# Swapping nanobody side chains against a NifU family protein

An arginine juts from a helix of our target, a NifU family protein from Hyphomicrobiaceae, offering a positive charge at its tip and a greasy stalk beneath. The same site holds a histidine, an aspartate and several hydrophobic residues.

Target sequence: ATIKELLETRVHPAVAQDGGDITFAGFRDGIVYLHMRGACSGCPSSTATLRHGIENLLRHFCPEVEEVQAV

Starting nanobody: QVQLQESGGGLVQAGGSLRLSCAASGSISSVVEYDWDRQAPGKQRELVATISSTGSTIYADSVKGRFTISRDNAKNTVYLQMNSLKPEDTAVYYCNARRLSLYYPYQDYWGQGTQVTVSS

Computed backbone of the complex, before any changes:
Amino acid sequence: ATIKELLETRVHPAVAQDGGDITFAGFRDGIVYLHMRGACSGCPSSTATLRHGIENLLRHFCPEVEEVQAV
Amino acid sequence: QVQLQESGGGLVQAGGSLRLSCAASGSISSVVEYDWDRQAPGKQRELVATISSTGSTIYADSVKGRFTISRDNAKNTVYLQMNSLKPEDTAVYYCNARRLSLYYPYQDYWGQGTQVTVSS
Repeated sequence: ATIKELLETRVHPAVAQDGGDITFAGFRDGIVYLHMRGACSGCPSSTATLRHGIENLLRHFCPEVEEVQAV
Repeated sequence: QVQLQESGGGLVQAGGSLRLSCAASGSISSVVEYDWDRQAPGKQRELVATISSTGSTIYADSVKGRFTISRDNAKNTVYLQMNSLKPEDTAVYYCNARRLSLYYPYQDYWGQGTQVTVSS
């Protein structure tokens, strides 16, 4: 599965249930860049928790992914 | 604590069918997503099928049209119906439950696996 497909089908719905929104901003050198909005952006600990969760999820399906960063 | 247990594996001739089950015990939320992955000897683990908390499914190209993932939230169980089995489907099949949340750390639960062997 592609990174965008996973974000749309697995990440976006889960995040939306919690009141957040994320969009794909790019992939370069093993790093997935995301825009995080709504509830995602309101609290640094929630942002870090989500970023690590997305990183773990993506690495599970896409070995080329090393890291997720918010931009 | 969440525990996952796969069942339903076994030996089957090519063209046959099997139904795998994965029962989750403990306090598992209905918002988890479930996967079936498989790993054949000497190969990398690969995604077979996934079903979201809302019922959306994704299948590996190699199994589309032959395998169906489903879930029963009342029983905390996920199923994989495998039809038209091929020797290439021989592998250990693992179920996985995961939860992505803004408010809780990422959770990821795995079963021990069930062997599926398809003879020609």

Both the complexes and the binding outcomes here are computed, not measured. Each round makes swaps in the parent sequence, the best design so far. Numbering runs sequentially along each chain, without an antibody scheme.

## Round 1: L102I and P105G

In the binder's CDR3 loop, L102 nestles among target V15, D18, A39, C40 and L50, while P105 grazes target T49. What do isoleucine and glycine do here?

Predicted binding is about the same, so the parent sequence stays. I102 keeps the backbone hydrogen bond to target D18 but loses L50, and binder D37 loses its hydrogen bond to target H60.

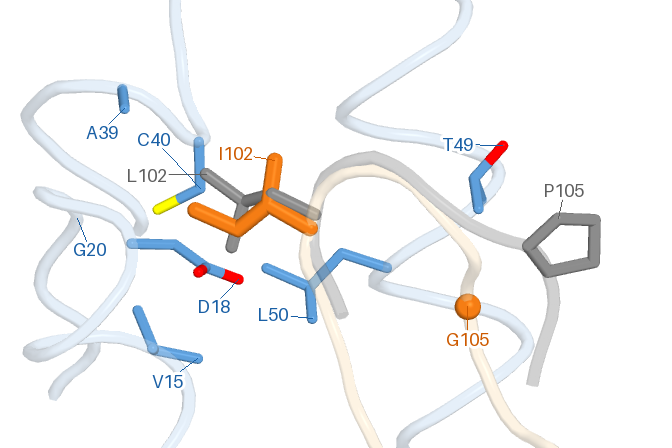
L102I and P105G near target D18, T49 and L50, with old side chains gray, new ones orange and target residues blue. In every panel, a dashed line is a polar contact in that particular model; only those that persist from model to model count as bonds in the text.

## Round 2: D35E and Y106Q

Binder D35 just reaches target H60, and Y106 lies against target G53 and N56. What comes of a longer acid and a glutamine?

The pair is expected to hurt and is dropped. The variant has no reliable placement on the target. Losing the ring's packing may matter, but neither swap is tested alone.

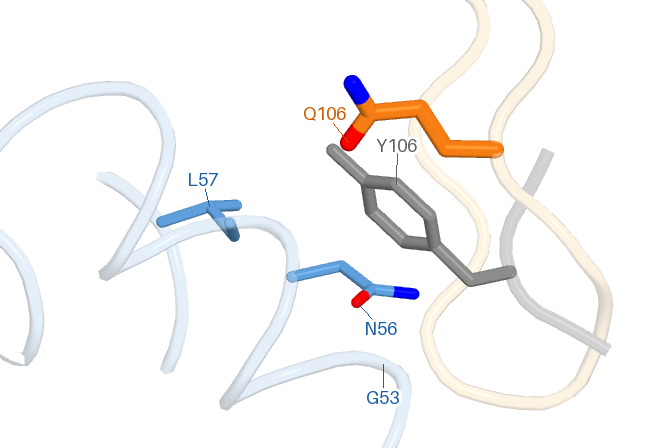
Y106Q beside target G53, N56 and L57.

## Round 3: S56G and R98T

Binder S56 brushes the target's arginine, R10. Binder R98 leans on target L57 and H60, hydrogen bonding to the latter. How does shortening both side chains play out?

This variant is predicted to bind more weakly, and its position is uncertain. Threonine probably cannot span the gap that arginine crosses, though glycine could also loosen CDR2.

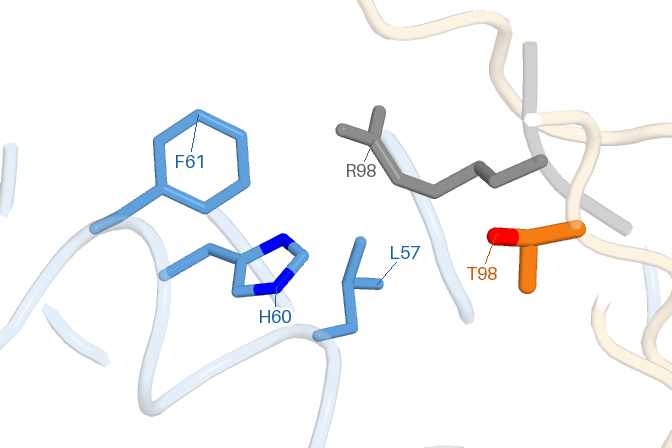
R98T with target L57, H60 and F61.

## Round 4: I58H and S101Y

Binder I58 rests on target E5, while S101 skims target D18, T49 and L50. What if both become rings?

The result is far inferior by the score. No dependable complex emerges, so contacts cannot tell us which ring is responsible.

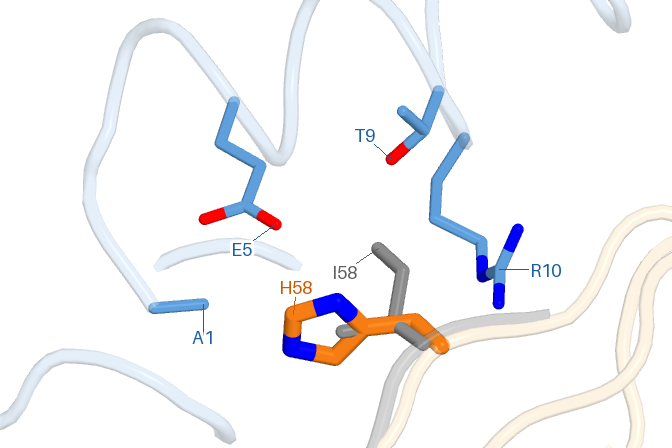
I58H, overlaid on the parent's pose, near target A1, E5, T9 and R10.

## Round 5: S56D and L100T

Binder S56 sits at the edge of target R10, and L100 covers target V11, L50 and G53. How do more polar replacements fare?

Binding is predicted to be worse, with no settled geometry. Threonine plausibly covers the hydrophobic patch less well than leucine, although the new aspartate may contribute.

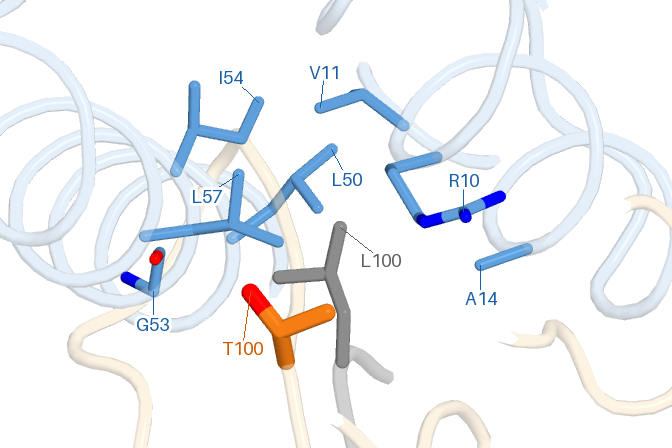
L100T, superimposed on the parent's pose, among target V11, L50 and G53.

## Round 6: E33R and S52L

Binder E33 and S52 both press against target R10, and E33 forms a salt bridge with it. What happens when one reverses charge and the other grows?

Predicted binding is much weaker, and the model cannot place the nanobody with confidence. Repulsion between arginines is a likely cause, perhaps compounded by leucine's bulk.

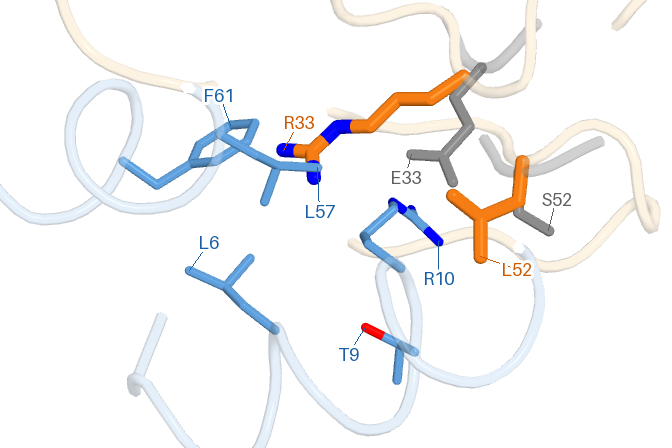
E33R and S52L, laid onto the parent's pose, around target T9, R10 and F61.

## Round 7: S52D and Y106N

Binder S52 contacts target R10, and Y106 contacts target G53 and N56. What do aspartate and asparagine make of these spots?

They are expected to hurt, leaving the starting nanobody as the parent sequence. An acid near arginine looks attractive, but there is no trustworthy structure to show a bridge. Lost tyrosine packing may outweigh any gain.

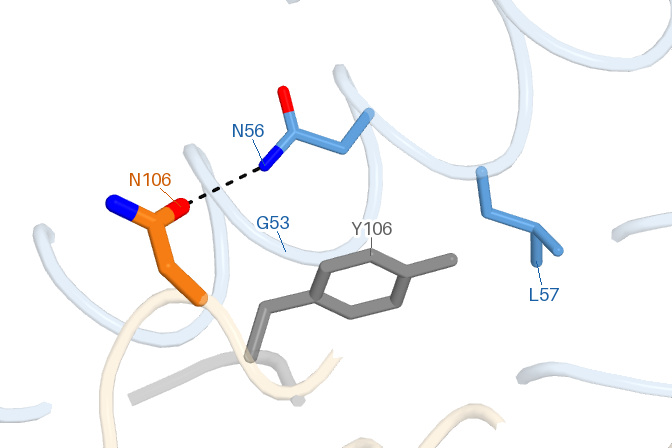
Y106N next to target G53, N56 and L57.

## Round 8: D35E and P105G

Binder D35 and P105 make only glancing contact with target H60 and T49, respectively. How do these two familiar swaps behave together?

The modelled interface improves, and both enter the parent sequence. E35 lies against target H60 and hydrogen bonds to it, while binder D37 gives up that bond. Glutamate's extra carbon probably supplies the reach. G105 still only grazes the target.

Elsewhere, binder E33 picks up target F61, S56 hydrogen bonds to target R10, and I58 leaves target E5.

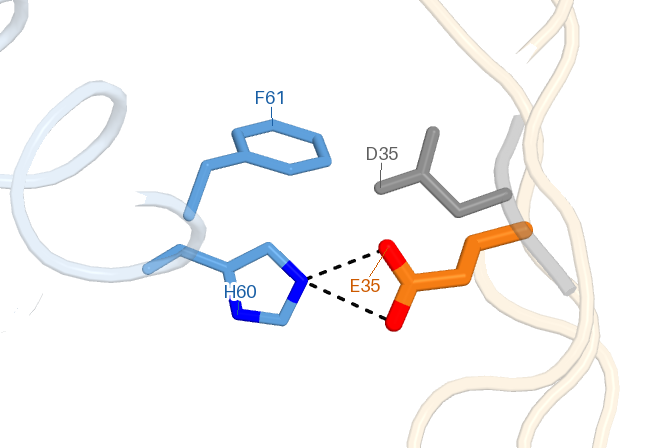
D35E alongside target H60 and F61.

## Round 9: G105F

Binder G105 scarcely meets target T49. What does a phenyl ring do in its place?

The design is predicted to bind far more weakly, so glycine stays. F105 does settle against target T49, so the contacts do not explain the loss. A bulky residue may disfavor the loop's bound shape.

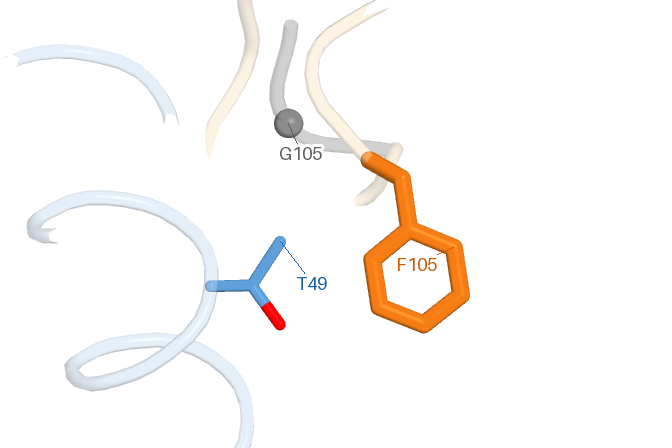
G105F beside target T49.

## Round 10: R98G and L100V

Binder R98 touches and hydrogen bonds to target H60, while L100 contacts target V11, A14, L50 and G53. What follows from trimming both?

The variant is far inferior by the score and has no convincing binding arrangement. Glycine removes the side chain that reaches the histidine, and valine may be too short for the hydrophobic patch. Either could be costly.

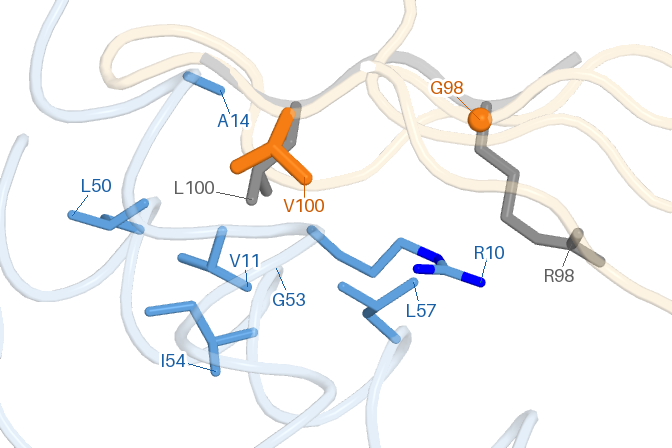
L100V and R98G with target V11, A14, L50, G53 and L57.

## Round 11: L102I

Binder L102 touches target D18, A39, C40 and L50, with a backbone hydrogen bond to D18. Does moving its branch point matter?

With isoleucine, the nanobody is predicted to bind more tightly, and the swap is kept. Those contacts persist, and binder S101 gains a hydrogen bond to target D18. Branching nearer the backbone may steady the loop.

This design differs from the neutral variant of round 1 only by D35E, which suggests that the glutamate contributes too.

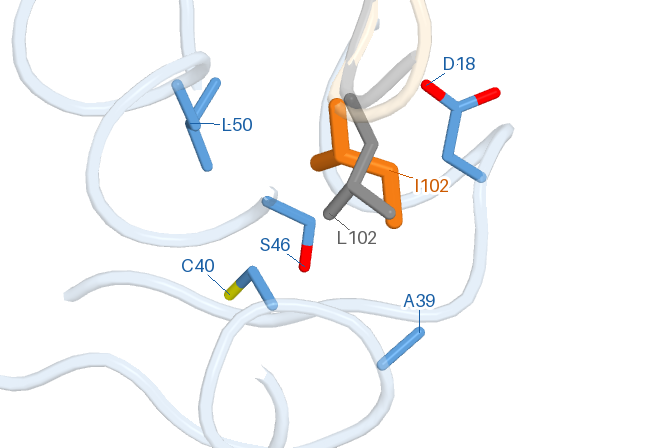
L102I among target D18, A39, C40 and L50.

## Round 12: S53V and L100M

Binder S53 lightly touches target T9 and P13, and L100 sits over target V11, A14, L50 and G53. How do valine and the more flexible methionine compare?

The modelled interface deteriorates, and neither is kept. V53 finds no lasting contact. M100 reaches target I54 and L57 but leaves V11, while binder I102 adds target V15. Leucine's shape may fit better despite its shorter reach, though valine could share the blame.

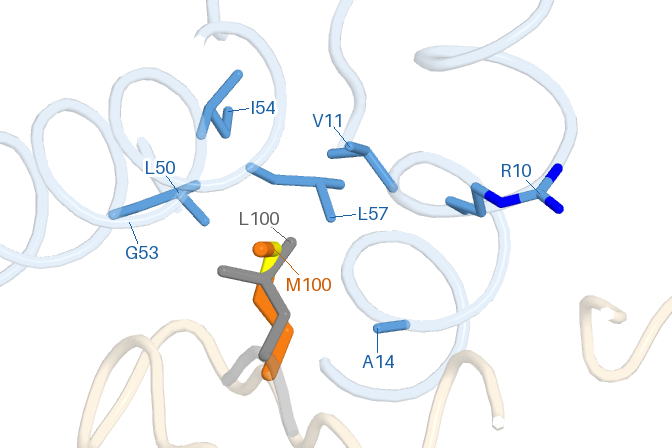
L100M amid target V11, A14, L50, I54 and L57.

## Round 13: E33D and R98K

Binder E33 forms a salt bridge with target R10 and touches F61, while binder R98 hydrogen bonds to target H60. What if each shrinks but keeps its charge?

Predicted binding improves, giving a new parent sequence. D33 retains the bridge but loses target F61, and K98 rests on target H60 without the hydrogen bond. Binder V31 now meets target P13 and A14, and S29 hydrogen bonds to target Q17. The pair may let CDR1 settle closer.

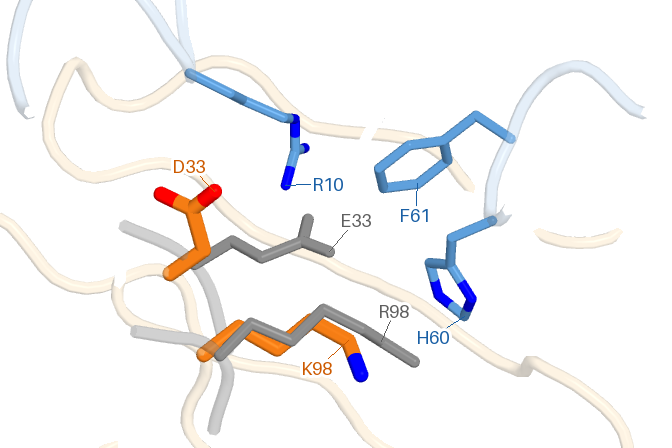
E33D and R98K with target R10, H60 and F61.

## Round 14: T54S and K98N

Binder T54 skims target T9 and P13, and K98 lies against target H60. What does a further reduction in size bring?

It is expected to hurt badly and is discarded. S54 grazes only target T9, and N98 has no stable partner. Binder R99 gains a salt bridge to target D18, but D33 loses its packing against target R10, among other shifts. Together with rounds 3 and 10, this suggests that position 98 prefers a long, positive side chain.

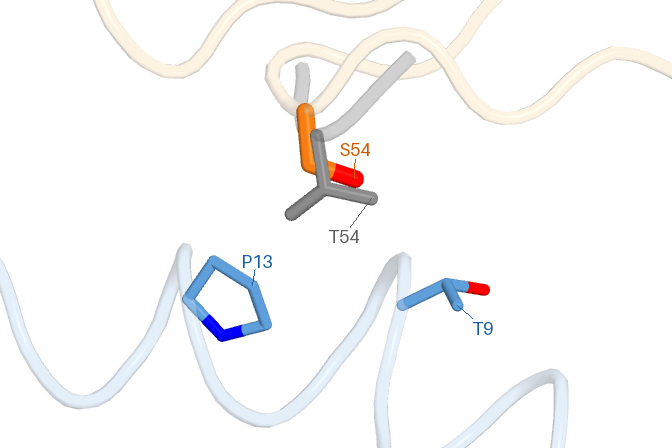
T54S near target T9 and P13.

## Round 15: Y103R and Y106Q

Binder Y103 leans on target D18, and Y106 on target G53, N56 and L57. What happens without these two rings?

The design is superior by the score, and both swaps carry forward. R103 merely brushes target T49, and Q106 keeps only target L57. Binder S101 loses its hydrogen bond to target D18, and I102 loses target L50.

These thinner contacts do not explain the gain. Y106Q also appears in round 2's weaker-scoring variant, so its companions seem to matter.

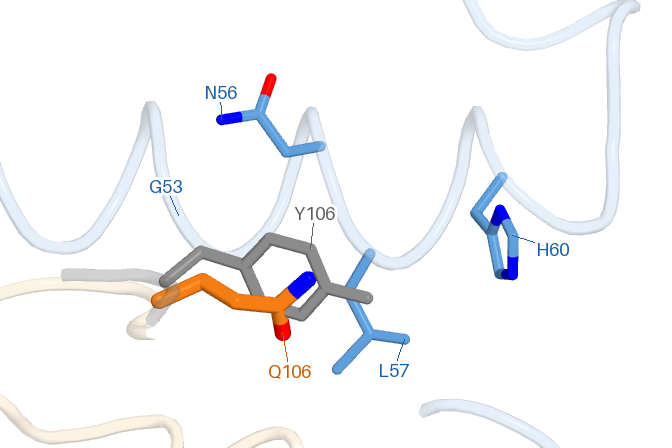
Y106Q facing target G53, N56, L57 and H60.

## Round 16: T50D and S101Y

Binder T50 hydrogen bonds to target R10 and touches F61, while binder S101 has faint contact with target D18 and L50. What do an acid and a tyrosine change?

The nanobody is predicted to bind better and becomes the parent sequence. D50 keeps target F61 and forms a salt bridge with R10 as binder D33 loses its own. Y101 stays peripheral.

Binder R99 bridges to target D18, I58 meets target R10, and L47 meets target H60, although S29 and L100 let go of target Q17 and A14, respectively. The new charge pairs plausibly drive the gain, but neither swap is isolated.

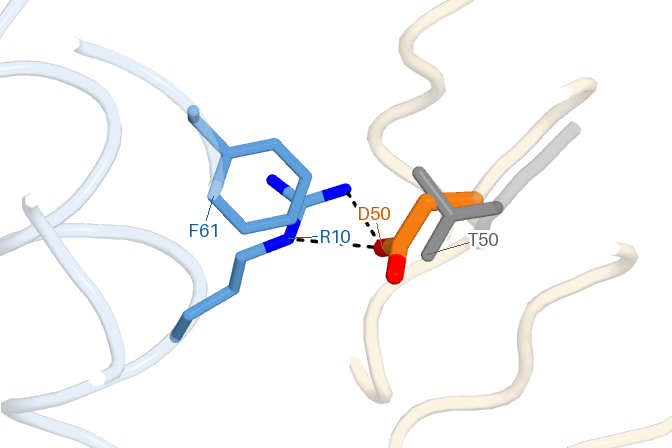
T50D beside target R10 and F61.

## Round 17: D50Y

Binder D50 pairs with target R10 and rests against target F61. How does tyrosine, which can stack with either, compare?

Predicted binding is far worse, with no credible complex, so aspartate remains. This position probably suits a small polar group, like threonine or aspartate, and lacks room for a ring.

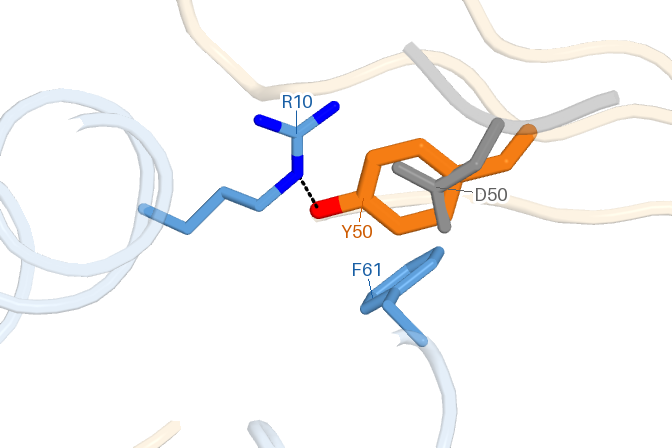
D50Y beside target R10 and F61.

## Round 18: G105R

Binder G105 is still in slight contact with target T49. What does a long, charged side chain do here?

The modelled interface deteriorates sharply, and glycine is retained. R105 holds no consistent contact, and binder V31 loses target P13. As with phenylalanine, the loop seems to tolerate bulk poorly, whereas compact proline and glycine are both accommodated.

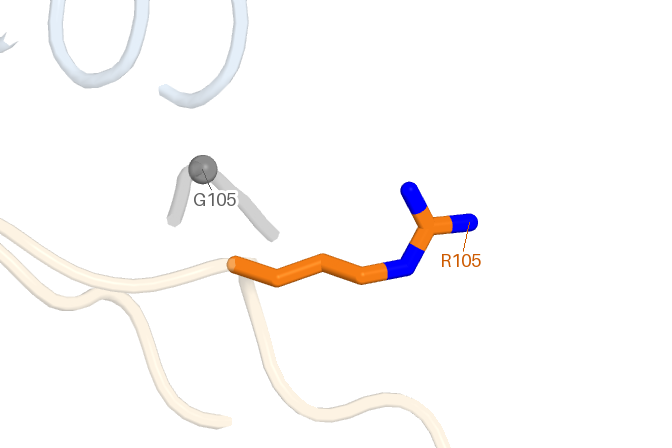
G105R, with the parent binder overlaid on the variant's pose.

## What this target wants

The best design comes from round 16. It carries E33D, D35E, T50D, R98K, S101Y, L102I, Y103R, P105G and Y106Q, and is predicted to bind far better than the start, with a confidently modelled interface.

Final sequence: QVQLQESGGGLVQAGGSLRLSCAASGSISSVVDYEWDRQAPGKQRELVADISSTGSTIYADSVKGRFTISRDNAKNTVYLQMNSLKPEDTAVYYCNAKRLYIRYGQQDYWGQGTQVTVSS

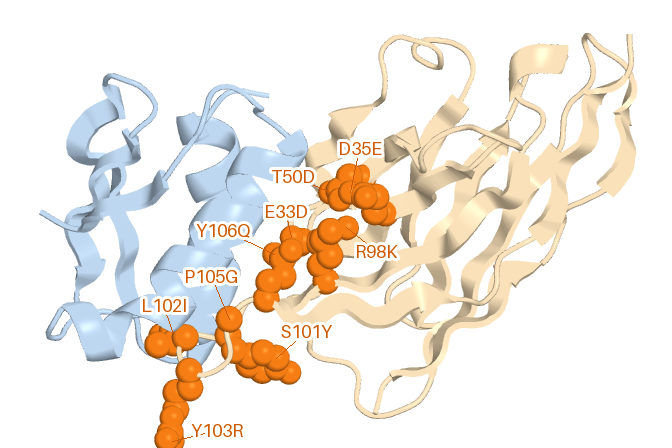
The final complex, with the target pale blue, the binder pale orange and changed side chains as orange spheres.

The predictions favor acids facing target R10 and H60. Binder D50 supplies the salt bridge to the arginine, with D33, S52, S56 and I58 gathered around it. Binder E35 reaches the histidine, while L47 covers it and neighboring target F61.

They also favor well-fitted aliphatic side chains: V31 against target P13, A14 and Q17, L100 over target V11, L50 and G53, and I102 among target V15, A39, C40 and L50. Target D18 takes a backbone hydrogen bond from I102 and a salt bridge from R99.

Single swaps argue against bulk at binder position 105 and tyrosine at 50. Paired swaps argue more tentatively against a positive charge at 33, replacing leucine at 100, or a short, neutral residue at 98, even though K98 is not among the final design's main contacts.